Student: The target is an acyl carrier protein from Bacteroidia, possibly a single domain of it: MKYIENKFSRIFRYMGIFDHEIYSKASFKKDYEFNDFQFACLVFYIEKYFNVNISPEDYIHLDTVENTIEFVHCKLK

The starting binder is a nanobody: EVQLVESGGGVVQPGGSLRLSCVASRIISTRRVRAWYRQTPGNQRDWLATIFREDEIRYADSVKGRFTVSRDNAKNTVYLQMNSLRPEDTALYYCRDSRSTYWGQGTLVTVSS

The two are predicted to dock like this:
């Protein structure tokens, strides 16, 4: 979990979100106002840094910080 | 890109109060996350507080109970109310929108006897 959380912290910094601006229940759409492009950037960084593929049918699971971290954690098991 | 302008800094005695303002250069959604930081010369910026949507707020332990964040969406402004000020609160204070690329100029708070 710490390995995954550290990589997410780096991803969020690339997207302009500092560690203390992150809350586990925060919604990318509602709290950070991600548009479609920014969500696509998030998916790209996750796929790149974790070496995973995320199909469009799984995008509904990437709604909050905690759900996204849990999704990636499950992918890596 | 939204520019944020900090204001309200000044000189105050220990135990005093100041209210800082963070005004966005244009109207932005009330849902945007905003945060307050401060910096002393030669040090990294320290996080103080973050306001999330629906006015959920988190504070650093060093300021909890003394500093209060509030938001006026009609004025596109976030405030930092600083009470019971101490000399160690002397710093340059910055506001961030979670989507901001750059730091503003900040507003200087000096707490001295």
């Amino acid at each position: 979990m710490k390995y995954i959380e550290n990589k997410f912290s780096r991803i969020f910094r690339y997207m302009g979100i500092f560690d203390h601006e992150i809350y586990s229940k925060a919604s990318f759409k509602k709290d950070y106002e991600f548009n479609d492009f920014q969500f696509a950037c998030l998916v790209f960084y996750i796929e790149k840094y974790f070496n995973v593929n995320i199909s469009p049918e799984d995008y509904i699971h990437l709604d909050t910080v905690e759900n996204t971290i849990e999704f990636v954690h499950c992918k890596l098991k | 890109e939204v520019q944020l302008v900090e204001s309200g800094g000044g000189v105050v005695q220990p135990g005093g109060s100041l209210r800082l303002s963070c005004v966005a250069s244009r109207i932005i959604s009330t849902r945007r996350v905003r945060a307050w930081y401060r910096q002393t010369p030669g040090n990294q910026r320290d996080w103080l507080a973050t306001i999330f949507r629906e006015d959920e707020i988190r504070y650093a332990d060093s300021v909890k109970g003394r500093f209060t964040v509030s938001r006026d969406n009609a004025k596109n402004t976030v405030y930092l109310q600083m009470n019971s000020l101490r000399p160690e609160d002397t710093a340059l204070y910055y506001c961030r929108d979670s989507r901001s690329t750059y730091w503003g100029q900040g507003t200087l708070v000096t707490v001295s006897s």

How does it sit on the target?

Tutor: Every structure and effect here is a computational prediction, not a measurement. Numbering runs sequentially along each chain, without an antibody scheme.

The nanobody uses all three CDRs and some framework. The target's helical Glu21 forms a salt bridge with CDR3's Arg96 and a hydrogen bond with framework Tyr37, with binder Val33, Ala35 and Phe52 around it. Target Phe18, in a loop, lies against binder Tyr37, Arg96 and Trp103, while target His20 meets binder Trp47 and Thr50. Binder Arg32 and Arg53 pair with target Glu33 and Asp31, respectively.

Student: Taking that as the parent sequence, does Arg96Gly favour binding or disfavour it?

Tutor: The prediction disfavours it. In the parent, Arg96 pairs with target Glu21, hydrogen-bonds to the backbone of target Gly16 and rests against target Phe18. Glycine has no side chain for these jobs, which may be why the mutant cannot be placed reliably. The parent stays.

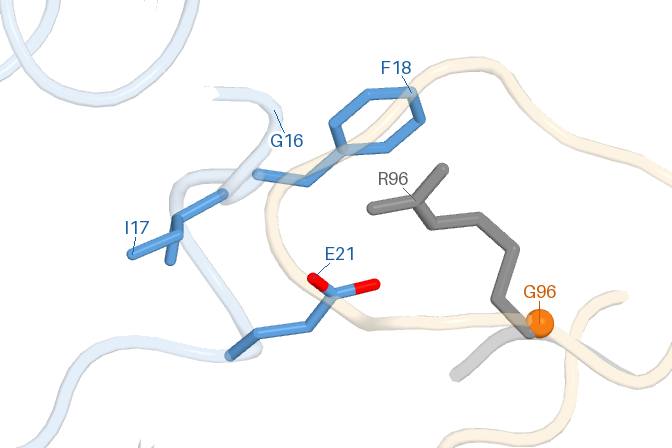
Arg96Gly laid onto the parent's pose near target Gly16, Phe18 and Glu21, with the old side chain gray, the new residue orange and target residues blue. Each close-up shows one of several predicted models, with close polar atoms joined by dashes; only those that persist from model to model count as bonds in the text.

Student: Is binding lost with Phe52Trp, in CDR2?

Tutor: No, it's predicted to be gained. Phenylalanine lies against target Glu21 and Tyr23. Tryptophan keeps these contacts, reaches target Ile22 and hydrogen-bonds to the Glu21 backbone, while binder Arg96 nestles closer to Glu21. The broader ring and its NH donor plausibly help in this setting. Trp52 joins the parent sequence.

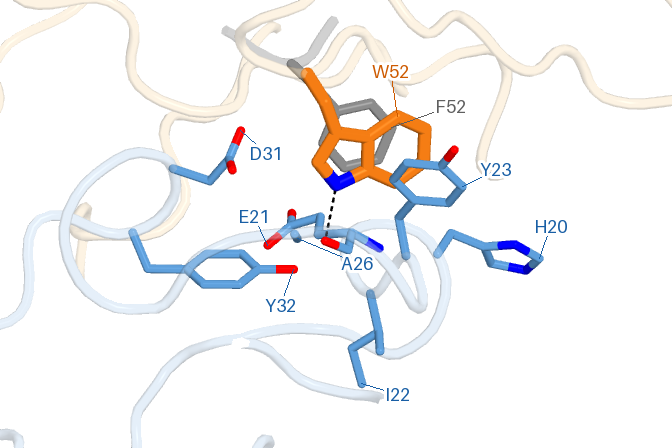
Phe52Trp beside target Glu21, Ile22 and Tyr23.

Student: Would a mutant with Arg32Lys and Ser98Arg outcompete the parent for the target?

Tutor: No, it would be expected to lose. CDR1's Arg32 bridges to target Glu33, and CDR3's Ser98 sits against target Tyr32, but the mutant's placement is uncertain. Lysine keeps the charge, whereas arginine at 98 adds considerable bulk, so crowding is possible. The two effects cannot be separated, and neither mutation is kept.

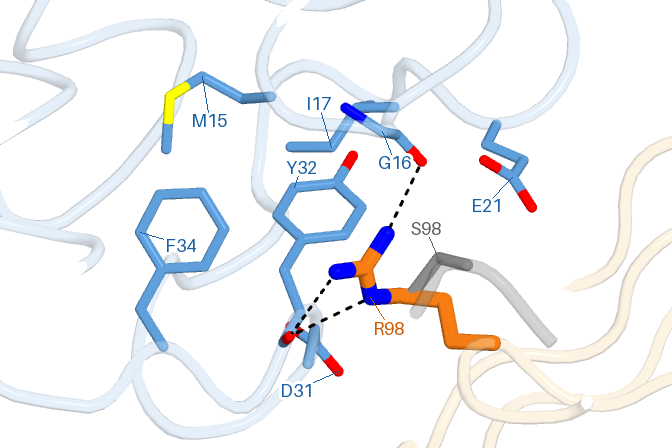
Ser98Arg near target Gly16, Glu21 and Tyr32.

Student: What would you expect from Arg96Met?

Tutor: Expect much weaker binding. Methionine is long and flexible and might cover target Phe18, but it cannot replace arginine's salt bridge to target Glu21 or its hydrogen bond to target Gly16. No dependable arrangement emerges, suggesting that length alone is insufficient. Arg96 stays.

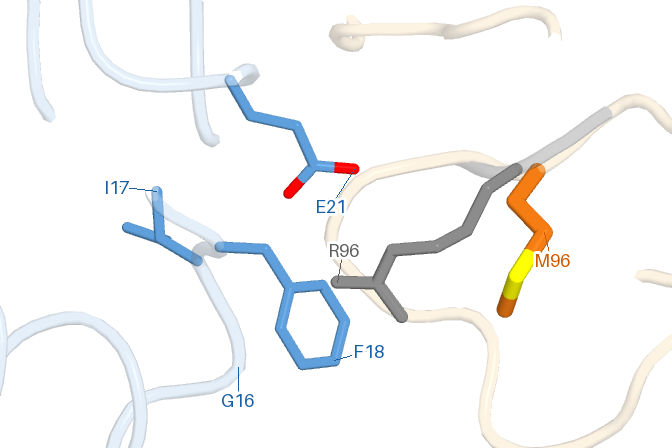
Arg96Met near target Gly16, Phe18 and Glu21.

Student: Does Ser29Tyr, in CDR1, improve affinity?

Tutor: No, predicted affinity is steady. Neither serine nor tyrosine makes a lasting target contact here, so the ring seems to add nothing. Binder Tyr37 loses its contact with target Phe18, without an evident cost. The parent is unchanged.

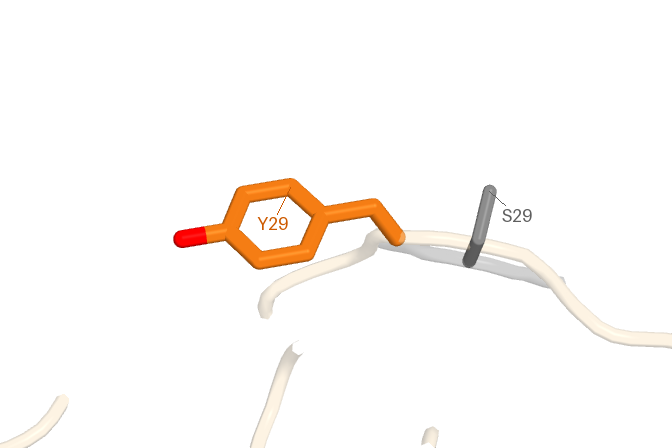
Ser29Tyr, with no target residue close enough to be drawn.

Student: Assess whether Ser98Ala damages binding.

Tutor: It doesn't; modelled binding improves. Both side chains rest against target Tyr32, so the contacts alone don't explain the gain. Perhaps a plain methyl suits this aromatic neighbour better than a hydroxyl, which is costly to bury without a partner. Ala98 is carried forward with Trp52.

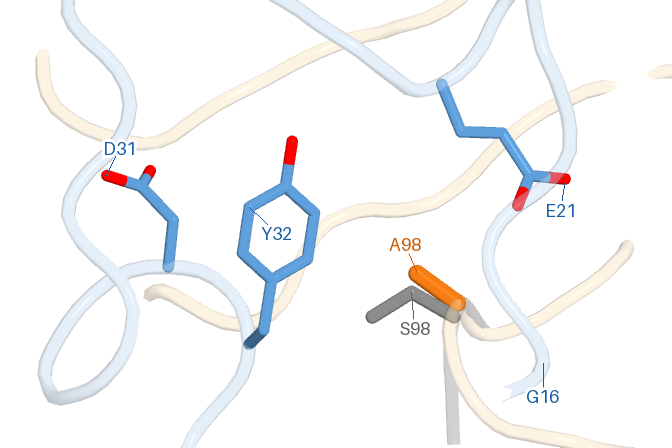
Ser98Ala near target Glu21 and Tyr32.

Student: Does Arg32Asn favour binding or disfavour it?

Tutor: Neither, the prediction suggests. The salt bridge to target Glu33 disappears, and the shorter asparagine only grazes target Asp31 and Glu33. Binder Val33 also loses a backbone hydrogen bond with Asp31. That ion pair apparently contributes little, perhaps because water competes for the charges. With nothing gained, the parent keeps Arg32.

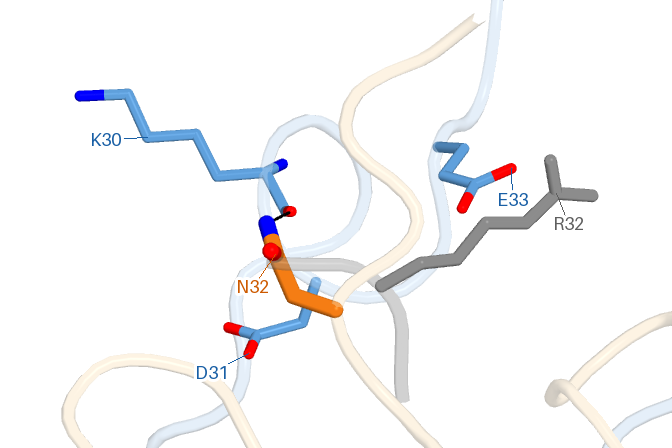
Arg32Asn near target Lys30, Asp31 and Glu33.

Student: Is binding lost with Arg96Tyr?

Tutor: Yes, predicted binding declines steeply. Tyrosine offers a ring for target Phe18 and a hydroxyl for hydrogen bonding, but no charge to answer target Glu21. The mutant has no well-defined position on the target, so I can only infer that the missing ion pair matters. It is set aside.

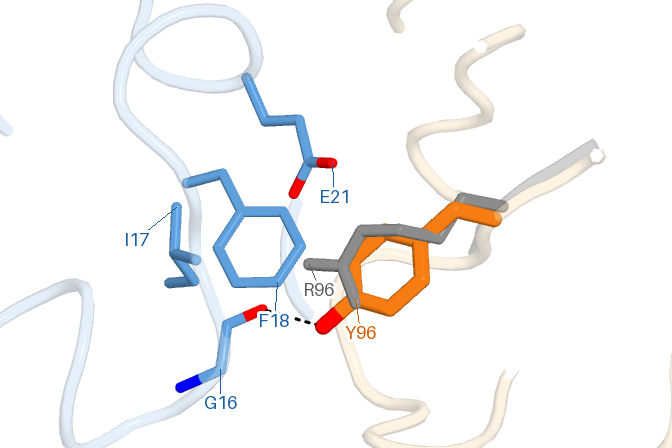
Arg96Tyr near target Gly16, Phe18 and Glu21.

Student: Would Trp52Tyr together with Arg58Ser, both in CDR2, outcompete the parent?

Tutor: No, it is predicted to lose. Tyr52 retains only target Tyr23, giving up tryptophan's contacts with target Glu21 and Ile22, including the backbone hydrogen bond. Arg58 merely brushes Ile22, and serine makes no lasting contact. Binder Val33 gains contact with Glu21, but binder Glu56 leaves Tyr23 and Arg53 loses a backbone hydrogen bond to target Asp31. The CDR2 fit seems looser, though neither mutation can be blamed alone. The parent stands.

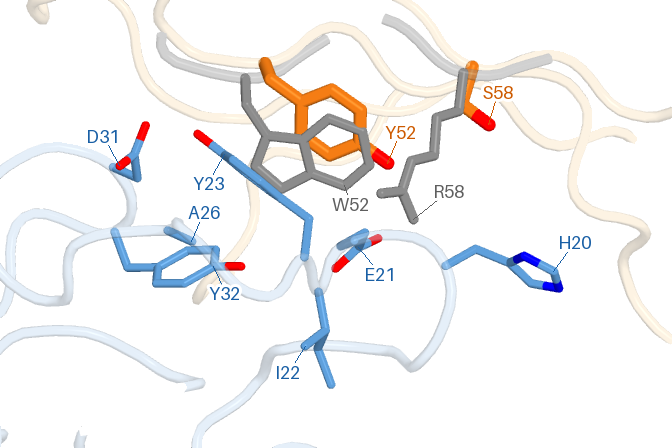
Trp52Tyr and Arg58Ser near target Glu21, Ile22 and Tyr23.

Student: What would you expect with Arg96Val?

Tutor: Much weaker binding, according to the prediction. Valine is short, branched and nonpolar, so it cannot supply arginine's polar bonds to target Glu21 and Gly16. The mutant's docking is too uncertain to read new contacts from, and Arg96 remains.

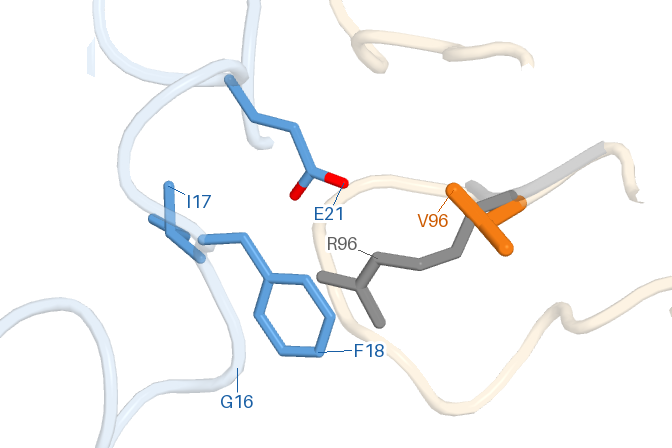
Arg96Val laid onto the parent's pose near target Gly16, Phe18 and Glu21.

Student: Could you tell me whether Arg99Gly, in CDR3, improves affinity?

Tutor: Yes, computed affinity improves. In the current parent, Arg99 hydrogen-bonds to the backbones of target Tyr32 and Glu33 and lies against target Tyr32 and Phe34. Glycine gives these up, keeping just the backbone-to-backbone hydrogen bond with target Gly16. Binder Ala98 now touches target Glu21, while binder Arg53 loses some packing against target Asp31.

Lost contacts don't explain a gain, but removing a bulky side chain may let CDR3 settle more comfortably. The parent sequence now carries Trp52, Ala98 and Gly99.

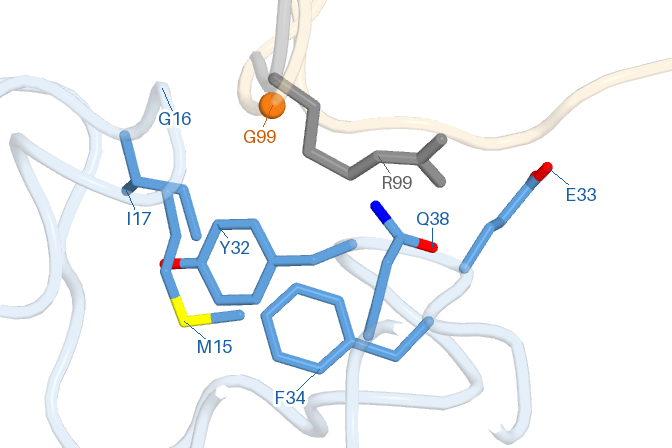
Arg99Gly near target Gly16, Tyr32, Glu33 and Phe34.

Student: Does combining Thr50Ile with Arg96Glu damage binding?

Tutor: It does; predicted binding suffers badly. CDR2's Thr50 hydrogen-bonds to the backbone of target His20, which isoleucine's side chain cannot do. Glutamate at 96 would put a negative charge beside target Glu21, turning attraction into repulsion. No trustworthy complex emerges. Either mutation could contribute, and both are dropped.

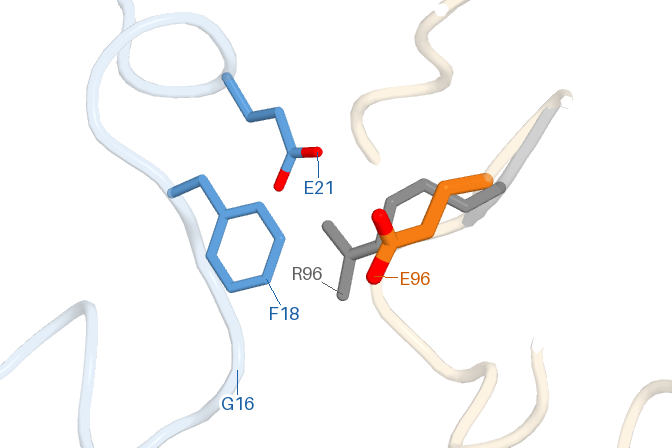
Arg96Glu laid onto the parent's pose near target Gly16, Phe18 and Glu21.

Student: On this parent, with Gly99, does Arg96Tyr favour binding or disfavour it?

Tutor: The prediction disfavours it, though less heavily than before. This time tyrosine has a defined place, hydrogen-bonding to the target's Gly16 backbone and contacting Gly16, Phe18 and Glu21. Binder Arg53 trades a backbone hydrogen bond to target Asp31 for packing against it. Tyrosine reproduces much of arginine's role except the salt bridge, which points to charge as the missing ingredient. Arg96 is retained.

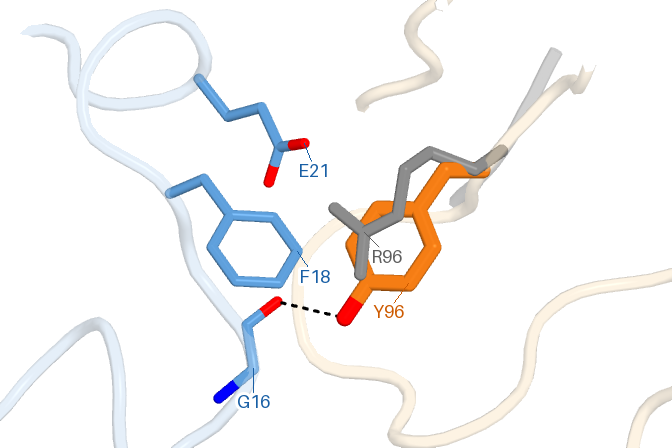
Arg96Tyr beside target Gly16, Phe18 and Glu21.

Student: Is binding lost with Arg96Ser?

Tutor: Yes, modelled binding falls sharply. Serine can form hydrogen bonds, but it is uncharged and probably too short to link target Gly16, Phe18 and Glu21 as arginine does. The mutant finds no convincing seat, so the parent stays.

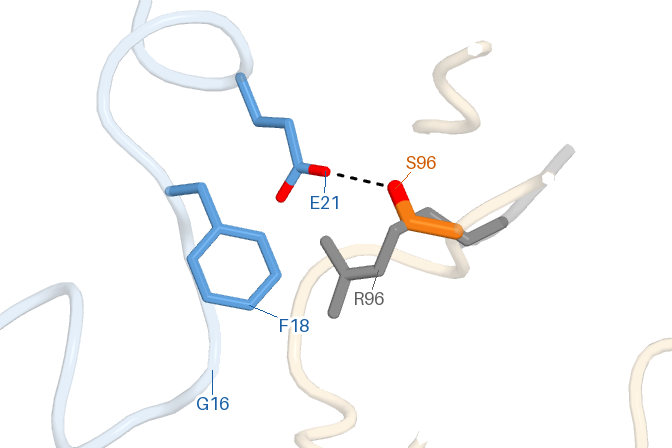
Arg96Ser near target Gly16, Phe18 and Glu21.

Student: Would the Arg96Leu mutant outcompete the parent?

Tutor: No, it would probably lose, going by the prediction. Leucine preserves the contact with target Phe18 but neither polar bond. Binder Trp52 loses its hold on target Glu21, and binder Val33 shifts from target Asp31 to Glu21. A new salt bridge from binder Arg31 to target Asp31 apparently cannot compensate. Leucine is not adopted.

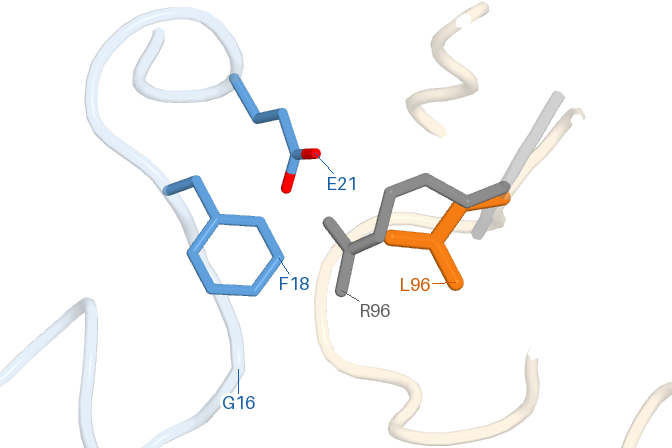
Arg96Leu near target Gly16, Phe18 and Glu21.

Student: What would you expect from Glu56Asp with Gly99Asp?

Tutor: Expect much weaker binding. In CDR2, Asp56 touches target Tyr23 just as glutamate does, and binder Arg53 gains packing against target Asp31. Asp99 hydrogen-bonds to target Gln38, but the backbone bond with target Gly16 is gone. Losing that bond, or adding a carboxylate near an acidic surface, might explain the drop, although neither mutation is examined alone. The parent is kept.

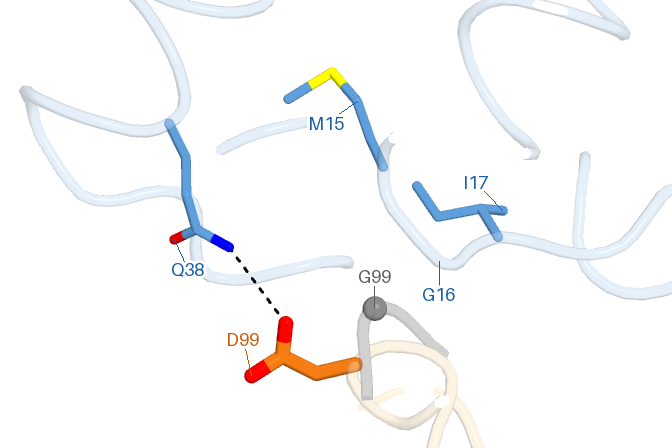
Gly99Asp near target Gly16 and Gln38.

Student: Do Trp52Arg and Ala98Arg together improve affinity?

Tutor: No, predicted affinity drops a long way. Trp52 spreads over target Glu21, Ile22 and Tyr23, while Ala98 tucks against target Glu21 and Tyr32. Arginines might seem attractive near a glutamate, but these replace an aromatic ring and a small methyl, and the binder's position becomes unresolved. Poor fit at either site could be responsible. Neither is carried forward.

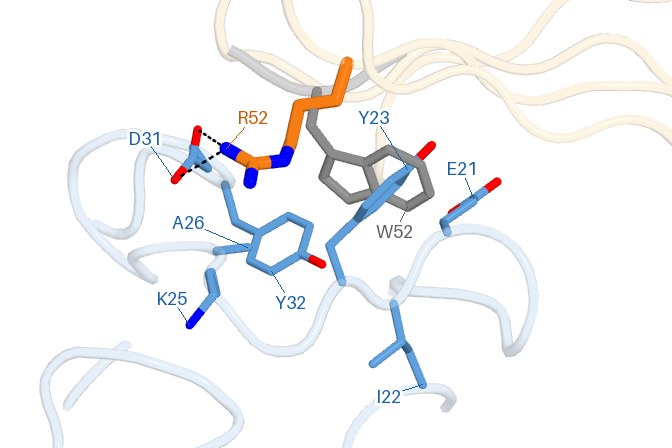
Trp52Arg near target Glu21, Ile22 and Tyr23.

Student: Assess whether Thr30Ser, in CDR1, together with Trp52Phe damages binding.

Tutor: It doesn't; binding is predicted to improve. Thr30's hydrogen bond to target Glu33 goes, and serine makes no lasting contact. Phe52 still lies against target Glu21 and Tyr23, without tryptophan's backbone hydrogen bond or its contact with target Ile22. Binder Arg32 gains a hydrogen bond to the target's Tyr32 backbone, and binder Val33 reaches Glu21. Binder Arg53 swaps a backbone hydrogen bond for packing on target Asp31, and binder Glu56 and Arg58 leave Tyr23.

CDR1 may seat better, but neither mutation earns the credit alone. Since tryptophan wins on the starting sequence, the preferred ring may depend on its surroundings. Both mutations are kept.

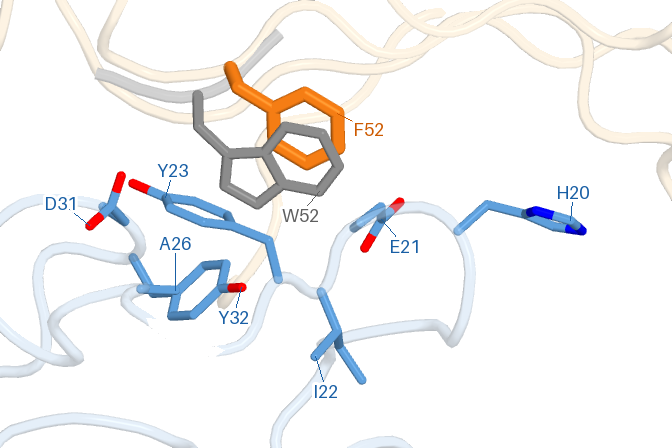
Trp52Phe beside target Glu21, Ile22 and Tyr23.

Student: Which design comes out best overall?

Tutor: That last mutant: EVQLVESGGGVVQPGGSLRLSCVASRIISSRRVRAWYRQTPGNQRDWLATIFREDEIRYADSVKGRFTVSRDNAKNTVYLQMNSLRPEDTALYYCRDAGSTYWGQGTLVTVSS

It differs from the start by Thr30Ser, Ser98Ala and Arg99Gly, with position 52 back to phenylalanine. Its predicted binding is far better than the starting design's, and its interface is modelled with confidence. Gly99 makes backbone hydrogen bonds with target Gly16 and Gln38, and binder Ser29 now engages target Glu33.

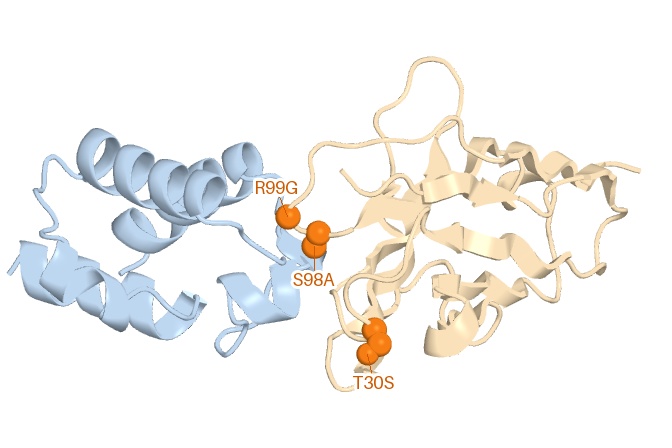
The whole final complex, with the target pale blue, the binder pale orange and side chains that differ from the start as orange spheres.

Student: So what does this target want from a binder?

Tutor: Above all, the predictions favour arginine at 96, whose long, charged side chain reaches target Glu21, Gly16 and Phe18 together. Every replacement tried there fares worse. They also favour small residues nearby, with alanine at 98 against target Tyr32 and glycine at 99 by the target's Gly16 backbone. At 52, they favour phenylalanine or tryptophan over target Glu21 and Tyr23.

Binder Val33, Ala35, Tyr37, Trp47, Thr50, Arg53 and Trp103 complete the modelled interface, though none is varied alone. Positions 29 and 32 look more tolerant.

Avoid neutral or acidic residues at 96. Be wary of arginine at 52 or 98, tyrosine at 52, isoleucine at 50 and aspartate at 99, remembering that the evidence against each comes only from paired mutations.